# Mutating a minibinder against a Methanobacteriaceae FMN reductase

The target was an FMN reductase from Methanobacteriaceae, possibly a single domain of the full protein.

Target sequence: METFDAIEKRSSIRGYKDEQISDDELQKVLSVANKAPNAGPYYVTVIQDKDLLKEINDKTKEMMLASEGFMKERASMEGYEPLYGAPTVIVLSAPETPFTQINVACSATTMILAATDLGLGTCYAISPIQTLTESYLDKLELPEGFKPVSAILMGYEADVQIESPEREVPDNINYIK

The site combined a helical stretch bearing F70, M71, E73 and R74, loops carrying S12, R14 and R167, and a patch around I126. The binder was a 63-residue minibinder with three helices.

Starting sequence: MTLKEAEDYLKEEYGVSQHDIDDFLDINMLLMLKLSRSGDPNADEEFFNYMEDYFRVKLGKKQ

Co-folded model of the target and the binder:
């Protein structure tokens, strides 16, 4: 599809089918990560192991329920799952630098738009990062000095989603001419 | 205030959807965790103020 069509279509998907995405789709998405501008050092971990994804999801929810306030309230909502049932989770890791979040977000957004072009659903998520860092770091087999930064949840969109409203151009732009 | 009360306020005041709120919450999970572990009795209010500022700027509404 055209670039503007993919940008318009892109929306966070918070419900996924159990069916795994094809390897062809996965490889196409992975292939664009290094096409982003200023793609400083990062490492990509693809998790498709159903049992491991369930462990990460459940431990993340357990951590949230053990907290207080808004965090606990979110995890207590009926049907809430931190990974939304996504059969693929792409973890982006990098060394800690002043630009890590910028570099990772550029590559993540590029991959998300490529996935949208292929008809895949995605959600850019931070929810599993603390769990991955605290309990699963060795399983990620990261290069020395690399830490999890963010994740892309990915899969085929389930039939029921919260509808996203049409976004208007915001009144937050100034022009200095 | 509860999370539901905060969400209902943002929907009414700024016309944002639950989808928009979920986007914000998913991206700011580590901030929310940091505040919840801080021991600050105002942690939820601080997070709410940050969330309100985000939607105010995103929608172009000035205070």
């Amino acid at each position: 599809m055209e670039t503007f069509d993919a940008i318009e279509k892109r929306s966070s998907i918070r419900g996924y089918k159990d069916e795994q995405i094809s390897d062809d789709e996965l490889q196409k998405v992975l292939s664009v990560a290094n096409k982003a501008p200023n793609a400083g050092p990062y490492y990509v971990t693809v998790i498709q192991d159903k049992d491991l994804l369930k462990e990460i999801n459940d431990k993340t929810k357990e951590m949230m329920l053990a907290s207080e306030g808004f965090m606990k309230e979110r995890a207590s909502m009926e049907g809430y799952e931190p990974l939304y049932g996504a059969p693929t989770v792409i973890v982006l890791s990098a060394p800690e630098t002043p630009f890590t979040q910028i570099n990772v977000a550029c590559s993540a957004t590029t991959m998300i738009l490529a996935a949208t072009d292929l008809g895949l659903g995605t959600c850019y998520a931070i929810s599993p990062i603390q769990t991955l860092t605290e309990s699963y770091l060795d399983k990620l087999e990261l290069p020395e000095g690399f830490k999890p930064v963010s994740a892309i949840l990915m899969g085929y969109e389930a039939d029921v989603q919260i509808e996203s409203p049409e976004r208007e151009v915001p009144d937050n732009i100034n022009y200095i001419k | 205030m509860t999370l539901k009360e905060a969400e209902d306020y943002l929907k009414e005041e700024y016309g944002v959807s639950q989808h928009d709120i979920d986007d914000f919450l998913d991206i700011n999970m580590l901030l929310m965790l940091k505040l919840s572990r801080s021991g600050d009795p105002n942690a939820d209010e601080e997070f709410f103020n940050y969330m309100e500022d985000y939607f105010r700027v995103k929608l172009g509404k000035k205070q």

All structures and changes in binding here were computed, and none was measured. A script chose the mutations, and each variant was compared with the parent sequence, meaning the best design up to that point.

## Q18H+D23N+R37Q

Q18H+D23N+R37Q was predicted to be unfavorable for binding. Binder N23 still hydrogen-bonded to target S12 and R14, but lacked the aspartate's salt bridges to target R14 and R167. R37Q removed the bridge to target E134, and H18 lost a marginal contact with target I162. Neutralizing paired charges was the likely cost.

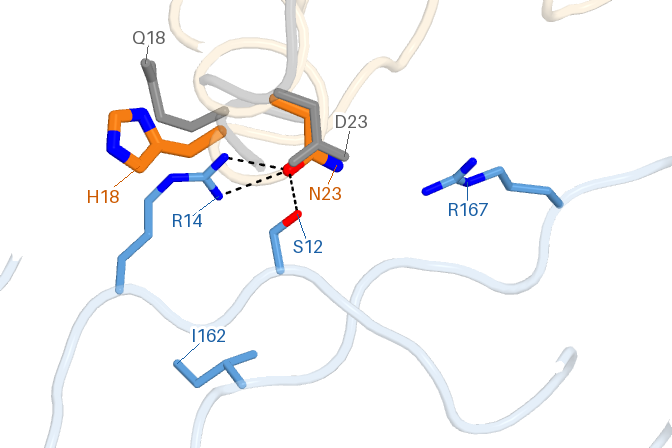
D23N and Q18H near target S12, R14, I162 and R167, with old side chains in gray, new ones in orange and target residues in blue. Throughout, dashed lines are the polar contacts of just the one model drawn; the discussion ignores those that don't recur across predictions.

## L3Y+R37K+F48H

Modelled engagement of the target by the L3Y+R37K+F48H variant waned sharply, and no reliable complex emerged. In the parent sequence, L3 lay against target F70, E73 and R74, F48 also touched F70, and R37 paired with target E134. Lysine kept the charge, so I'd sooner suspect the more polar rings beside F70.

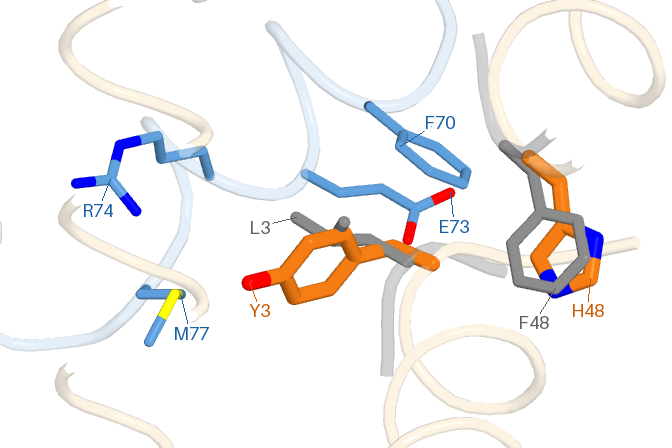
L3Y and F48H with target F70, E73, R74 and M77.

## S17R+D44K+F48R

For S17R+D44K+F48R, we'd expect weaker binding than the parent sequence's. Binder D44 had sat near the like-charged target E73, and K44 turned that into a salt bridge. However, it gave up the hydrogen bond to the target's F70 backbone, while binder H19 lost its bonds to target S11 and S12. R17 and R48 still touched target P165 and F70, respectively. The new charge pair apparently could not cover the losses.

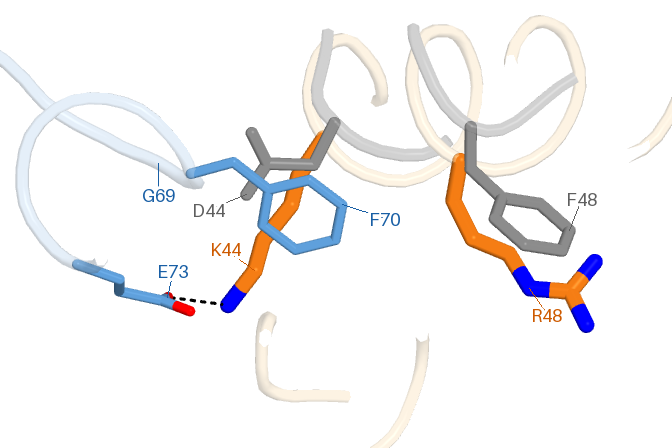
D44K and F48R with target G69, F70 and E73.

## L3A+D44Q+K58R

My guess from the prediction is that L3A+D44Q+K58R weakened binding greatly. The binder could not be placed with any certainty. Alanine removed most of the leucine that had covered target F70, glutamine replaced the aspartate bonded to that residue's backbone, and R58 kept a positive charge where lysine had neighbored target R167.

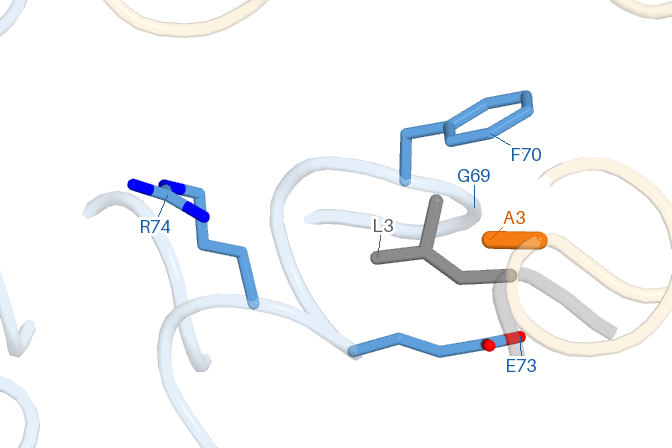
L3A with target G69, F70, E73 and R74.

## L33S+D44A+F48D

As a result of L33S+D44A+F48D, predicted affinity fell steeply, leaving no trustworthy binding mode. Binder L33 had nestled against target M63, M71 and Q130, while D44 and F48 had flanked target F70. Serine and aspartate are poor partners for nonpolar surfaces, and alanine has no side-chain hydrogen bond to offer, so any of these could have contributed.

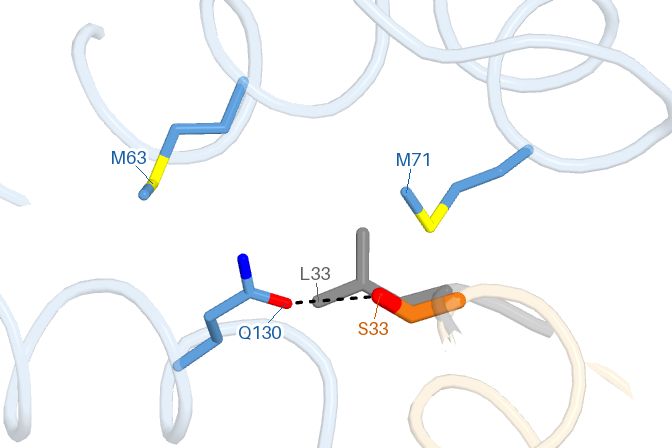
L33S with target M63, M71 and Q130.

## H19Y+M32L+K58V

Versus the parent sequence, H19Y+M32L+K58V was predicted to bind about equally well, and it was not kept. Binder Y19 traded the hydrogen bond to target S11 for broader contact across S11, S12 and E163 through P165. L32 met target F70 and M71 as methionine had, and V58 removed a positive charge near target R167. Binder D23 lost its bridge to that arginine, so gains and losses may have cancelled.

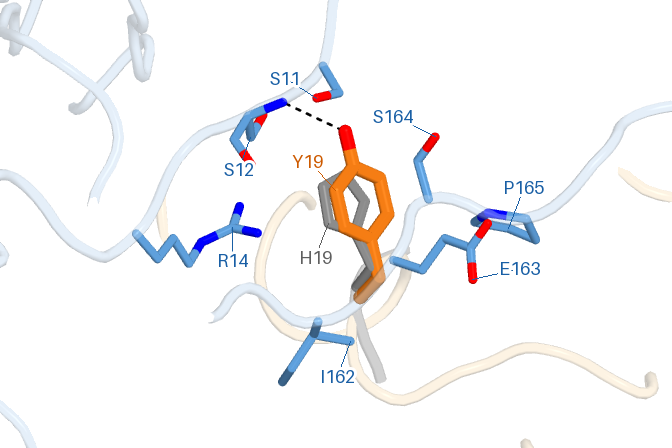
H19Y with target S11, S12, R14 and I162 through P165.

## L3I+D44I+G60K

L3I+D44I+G60K was computed to be strongly unfavorable for binding. Binder I3 kept target F70 and E73 but no longer reached R74. I44 lost the hydrogen bond to the F70 backbone, and K60 made no lasting contact. Binder M51 came to touch target F70 as F48 slipped away, suggesting that shape mattered here as well as hydrophobicity.

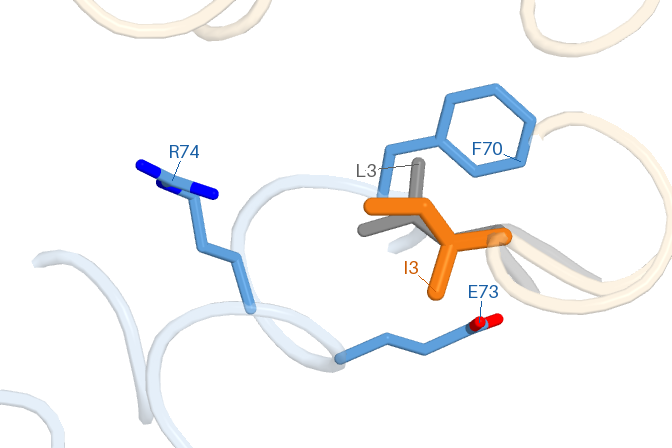
L3I with target F70, E73 and R74.

## L3N+D20I+D22N

Predicted engagement by the L3N+D20I+D22N variant dropped drastically, with no dependable structure to inspect. Binder D20 and D22 had formed salt bridges to target R167 and R74, respectively, which neither replacement could do. N3 also put a polar amide where leucine had met target F70.

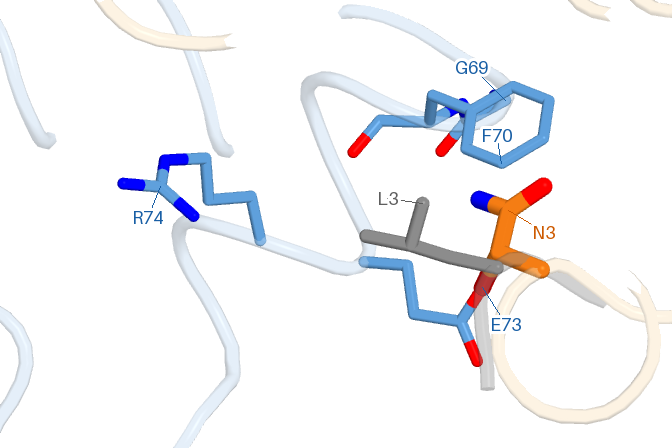
L3N with target G69, F70, E73 and R74.

## D23E+M29L+D44E

For D23E+M29L+D44E, we'd expect far weaker binding than the parent sequence's. Binder E23 bridged to target R10 and R167 but left R14. L29 lost target I126, E44 lost the bond to the target's F70 backbone, and binder F48 drifted off F70. Both acids kept their charge, so their extra length may have spoiled the geometry.

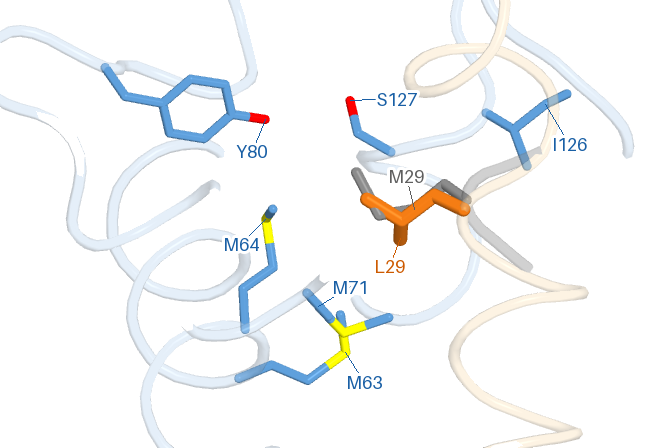
M29L with target M63, M64, M71, Y80, I126 and S127.

## T2H+D26W+D44Y

Going by the model, my guess is that T2H+D26W+D44Y weakened binding severely, and no credible complex formed. Binder T2 had only grazed the target, but D26 had bridged target R14 and R74 and hydrogen-bonded to Y84. A bulky, neutral tryptophan seemed ill suited to that spot, though D44Y also disturbed the surroundings of target F70.

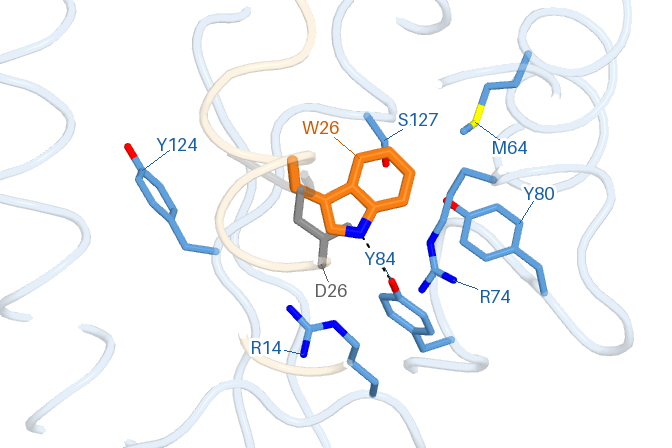
D26W with target R14, M64, R74, Y80, Y84, Y124 and S127.

## V16A+M29A+K58T

With V16A+M29A+K58T, predicted affinity increased, and this became the parent sequence. Binder A29 kept target I126 and S127 while giving up M64 and M71. T58 removed the positive charge near target R167, and position 16 had no stable contact before or after. The smaller A29 may have let the helix settle, since binder D26 now made a backbone hydrogen bond with target I126. The contacts alone did not single out a cause.

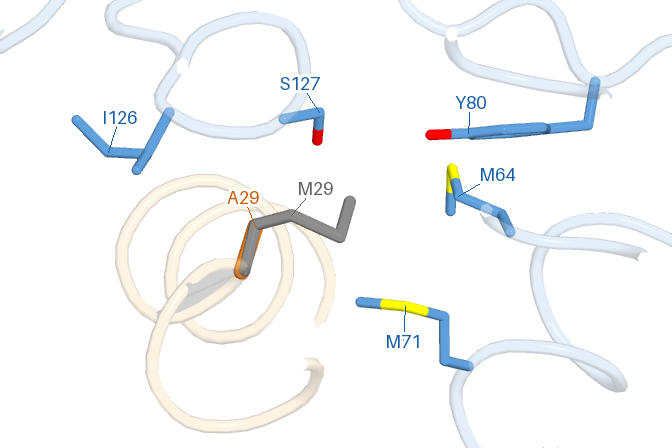
M29A with target M64, M71, Y80, I126 and S127.

## T2V+D26A+R37I

Versus the new parent sequence, T2V+D26A+R37I was predicted to bind much worse, and its placement was unresolved. T2V changed a peripheral residue, but D26A removed the carboxylate between target R14 and R74, and R37I removed the partner of target E134. With both a large and a small replacement at binder position 26 faring badly, lost charge was a plausible common factor.

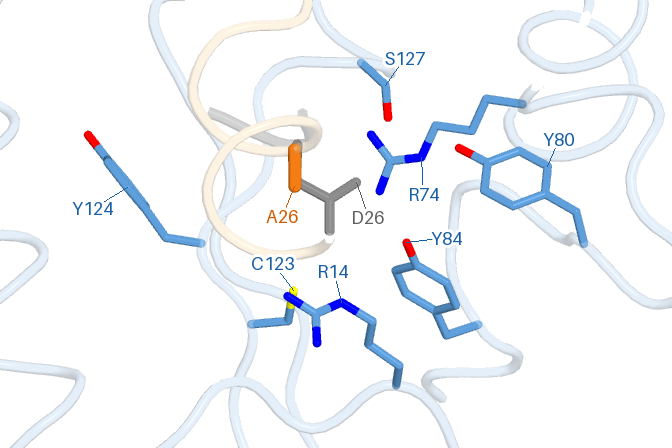
D26A with target R14, R74, Y80, Y84, C123, Y124 and S127.

## H19F+D20S+D23Y

H19F+D20S+D23Y was modelled as very unfavorable for binding. Binder F19 still rested on target S12, S164 and P165 but could not hydrogen-bond to the S12 backbone. S20 lost target R167, and Y23 only brushed target S12 and R14. These arginine-bearing loops probably needed the polar partners that had been stripped away.

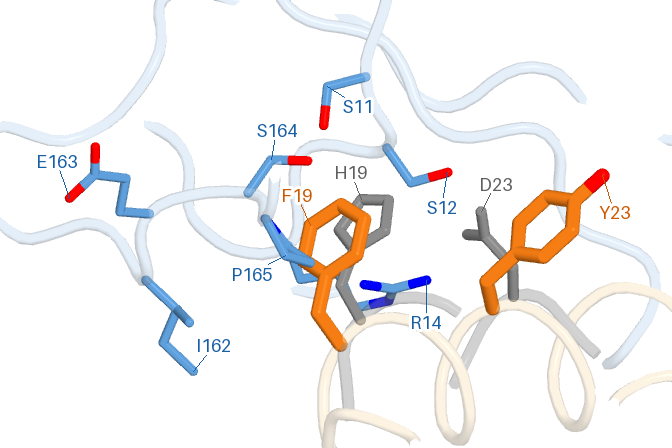
H19F and D23Y with target S11, S12, R14 and I162 through P165.

## E7M+H19Y+M32L

Computed engagement by the E7M+H19Y+M32L variant intensified, making it the parent sequence. Binder M7 reached target M77, where glutamate had made no steady contact. Y19 added target E163 and kept the S12 backbone bond, while L32 retained target F70 and M71. Binder D23 again lost its bridge to target R167. H19Y+M32L had been neutral alongside K58V, which pointed toward the new methionine contact, but the different parent sequence left that unproven.

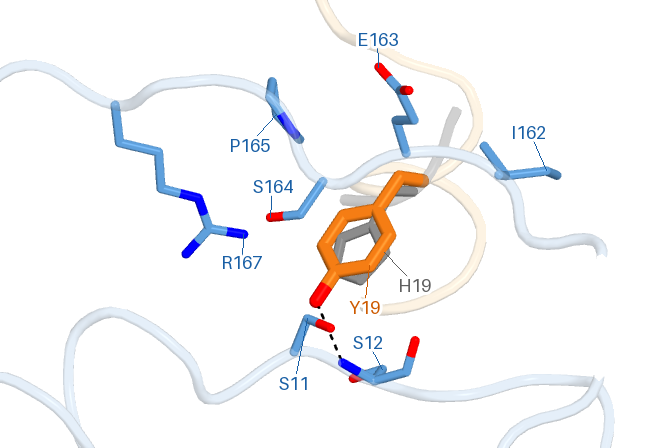
H19Y with target S11, S12, I162 through P165, and R167.

## D20E+N42D+T58A

For D20E+N42D+T58A, we'd expect binding on par with the parent sequence's, which stayed in place. Binder E20 preserved the bridge to target R167 and added contact with P165. Position 42 remained off the interface, and A58 skimmed target P170 as threonine had. An acid of either length seemed acceptable at position 20.

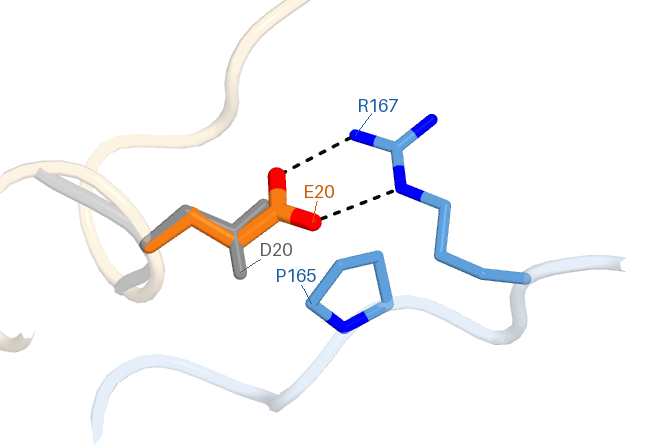
D20E with target P165 and R167.

## M1I+D22E+L33F

My reading of the prediction is that M1I+D22E+L33F weakened binding. Binder I1 still touched target F70, but E22 lost the salt bridge to target R74. F33 kept target M71 and Q130 while losing M63. The longer acid, the larger ring or both may have fitted less well.

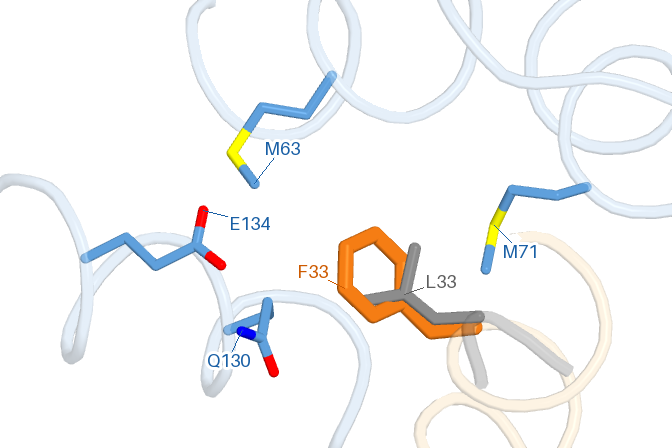
L33F with target M63, M71, Q130 and E134.

## The resulting design

The best design carried V16A+M29A+K58T and E7M+H19Y+M32L. It was predicted to bind far better than the starting sequence, with a confidently modelled interface.

Final sequence: MTLKEAMDYLKEEYGASQYDIDDFLDINALLLLKLSRSGDPNADEEFFNYMEDYFRVTLGKKQ

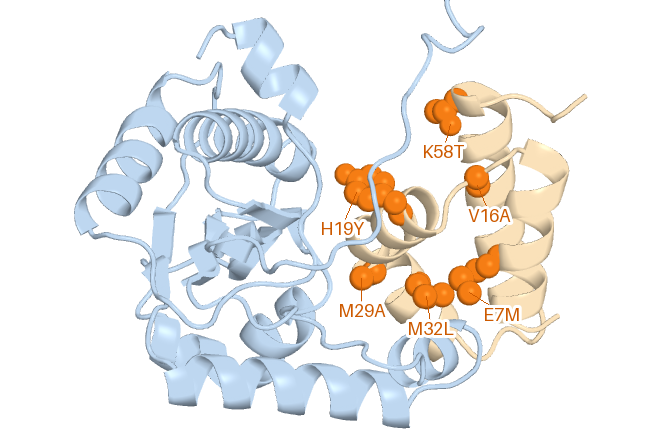
The final complex, with the target in pale blue, the binder in pale orange and side chains that differ from the start as orange spheres.

## What this target wants

Mutations always came in groups, so these preferences are inferences. The predictions favored a nonpolar cradle for target F70, built from binder M1, L3, A6, L32, F47 and F48, with D44 bonding to the F70 backbone. Every variant that changed L3, D44 or F48 fared worse, even though D44 sat near target E73.

They also favored acids on the binder's second helix, facing target R14, R74 and R167: aspartate at 22, 23 and 26, and either aspartate or glutamate at 20. Further along, they favored leucine at 33 against target M63 and M71, and arginine at 37 opposite target E134.

The best design also had methionine at 7 beside target M77, a hydrogen-bonding ring at 19, a small residue at 29 and a neutral one at 58. The predictions argued against neutralizing the acids, lengthening those at 22, 23 or 44, and reshaping the cradle around target F70.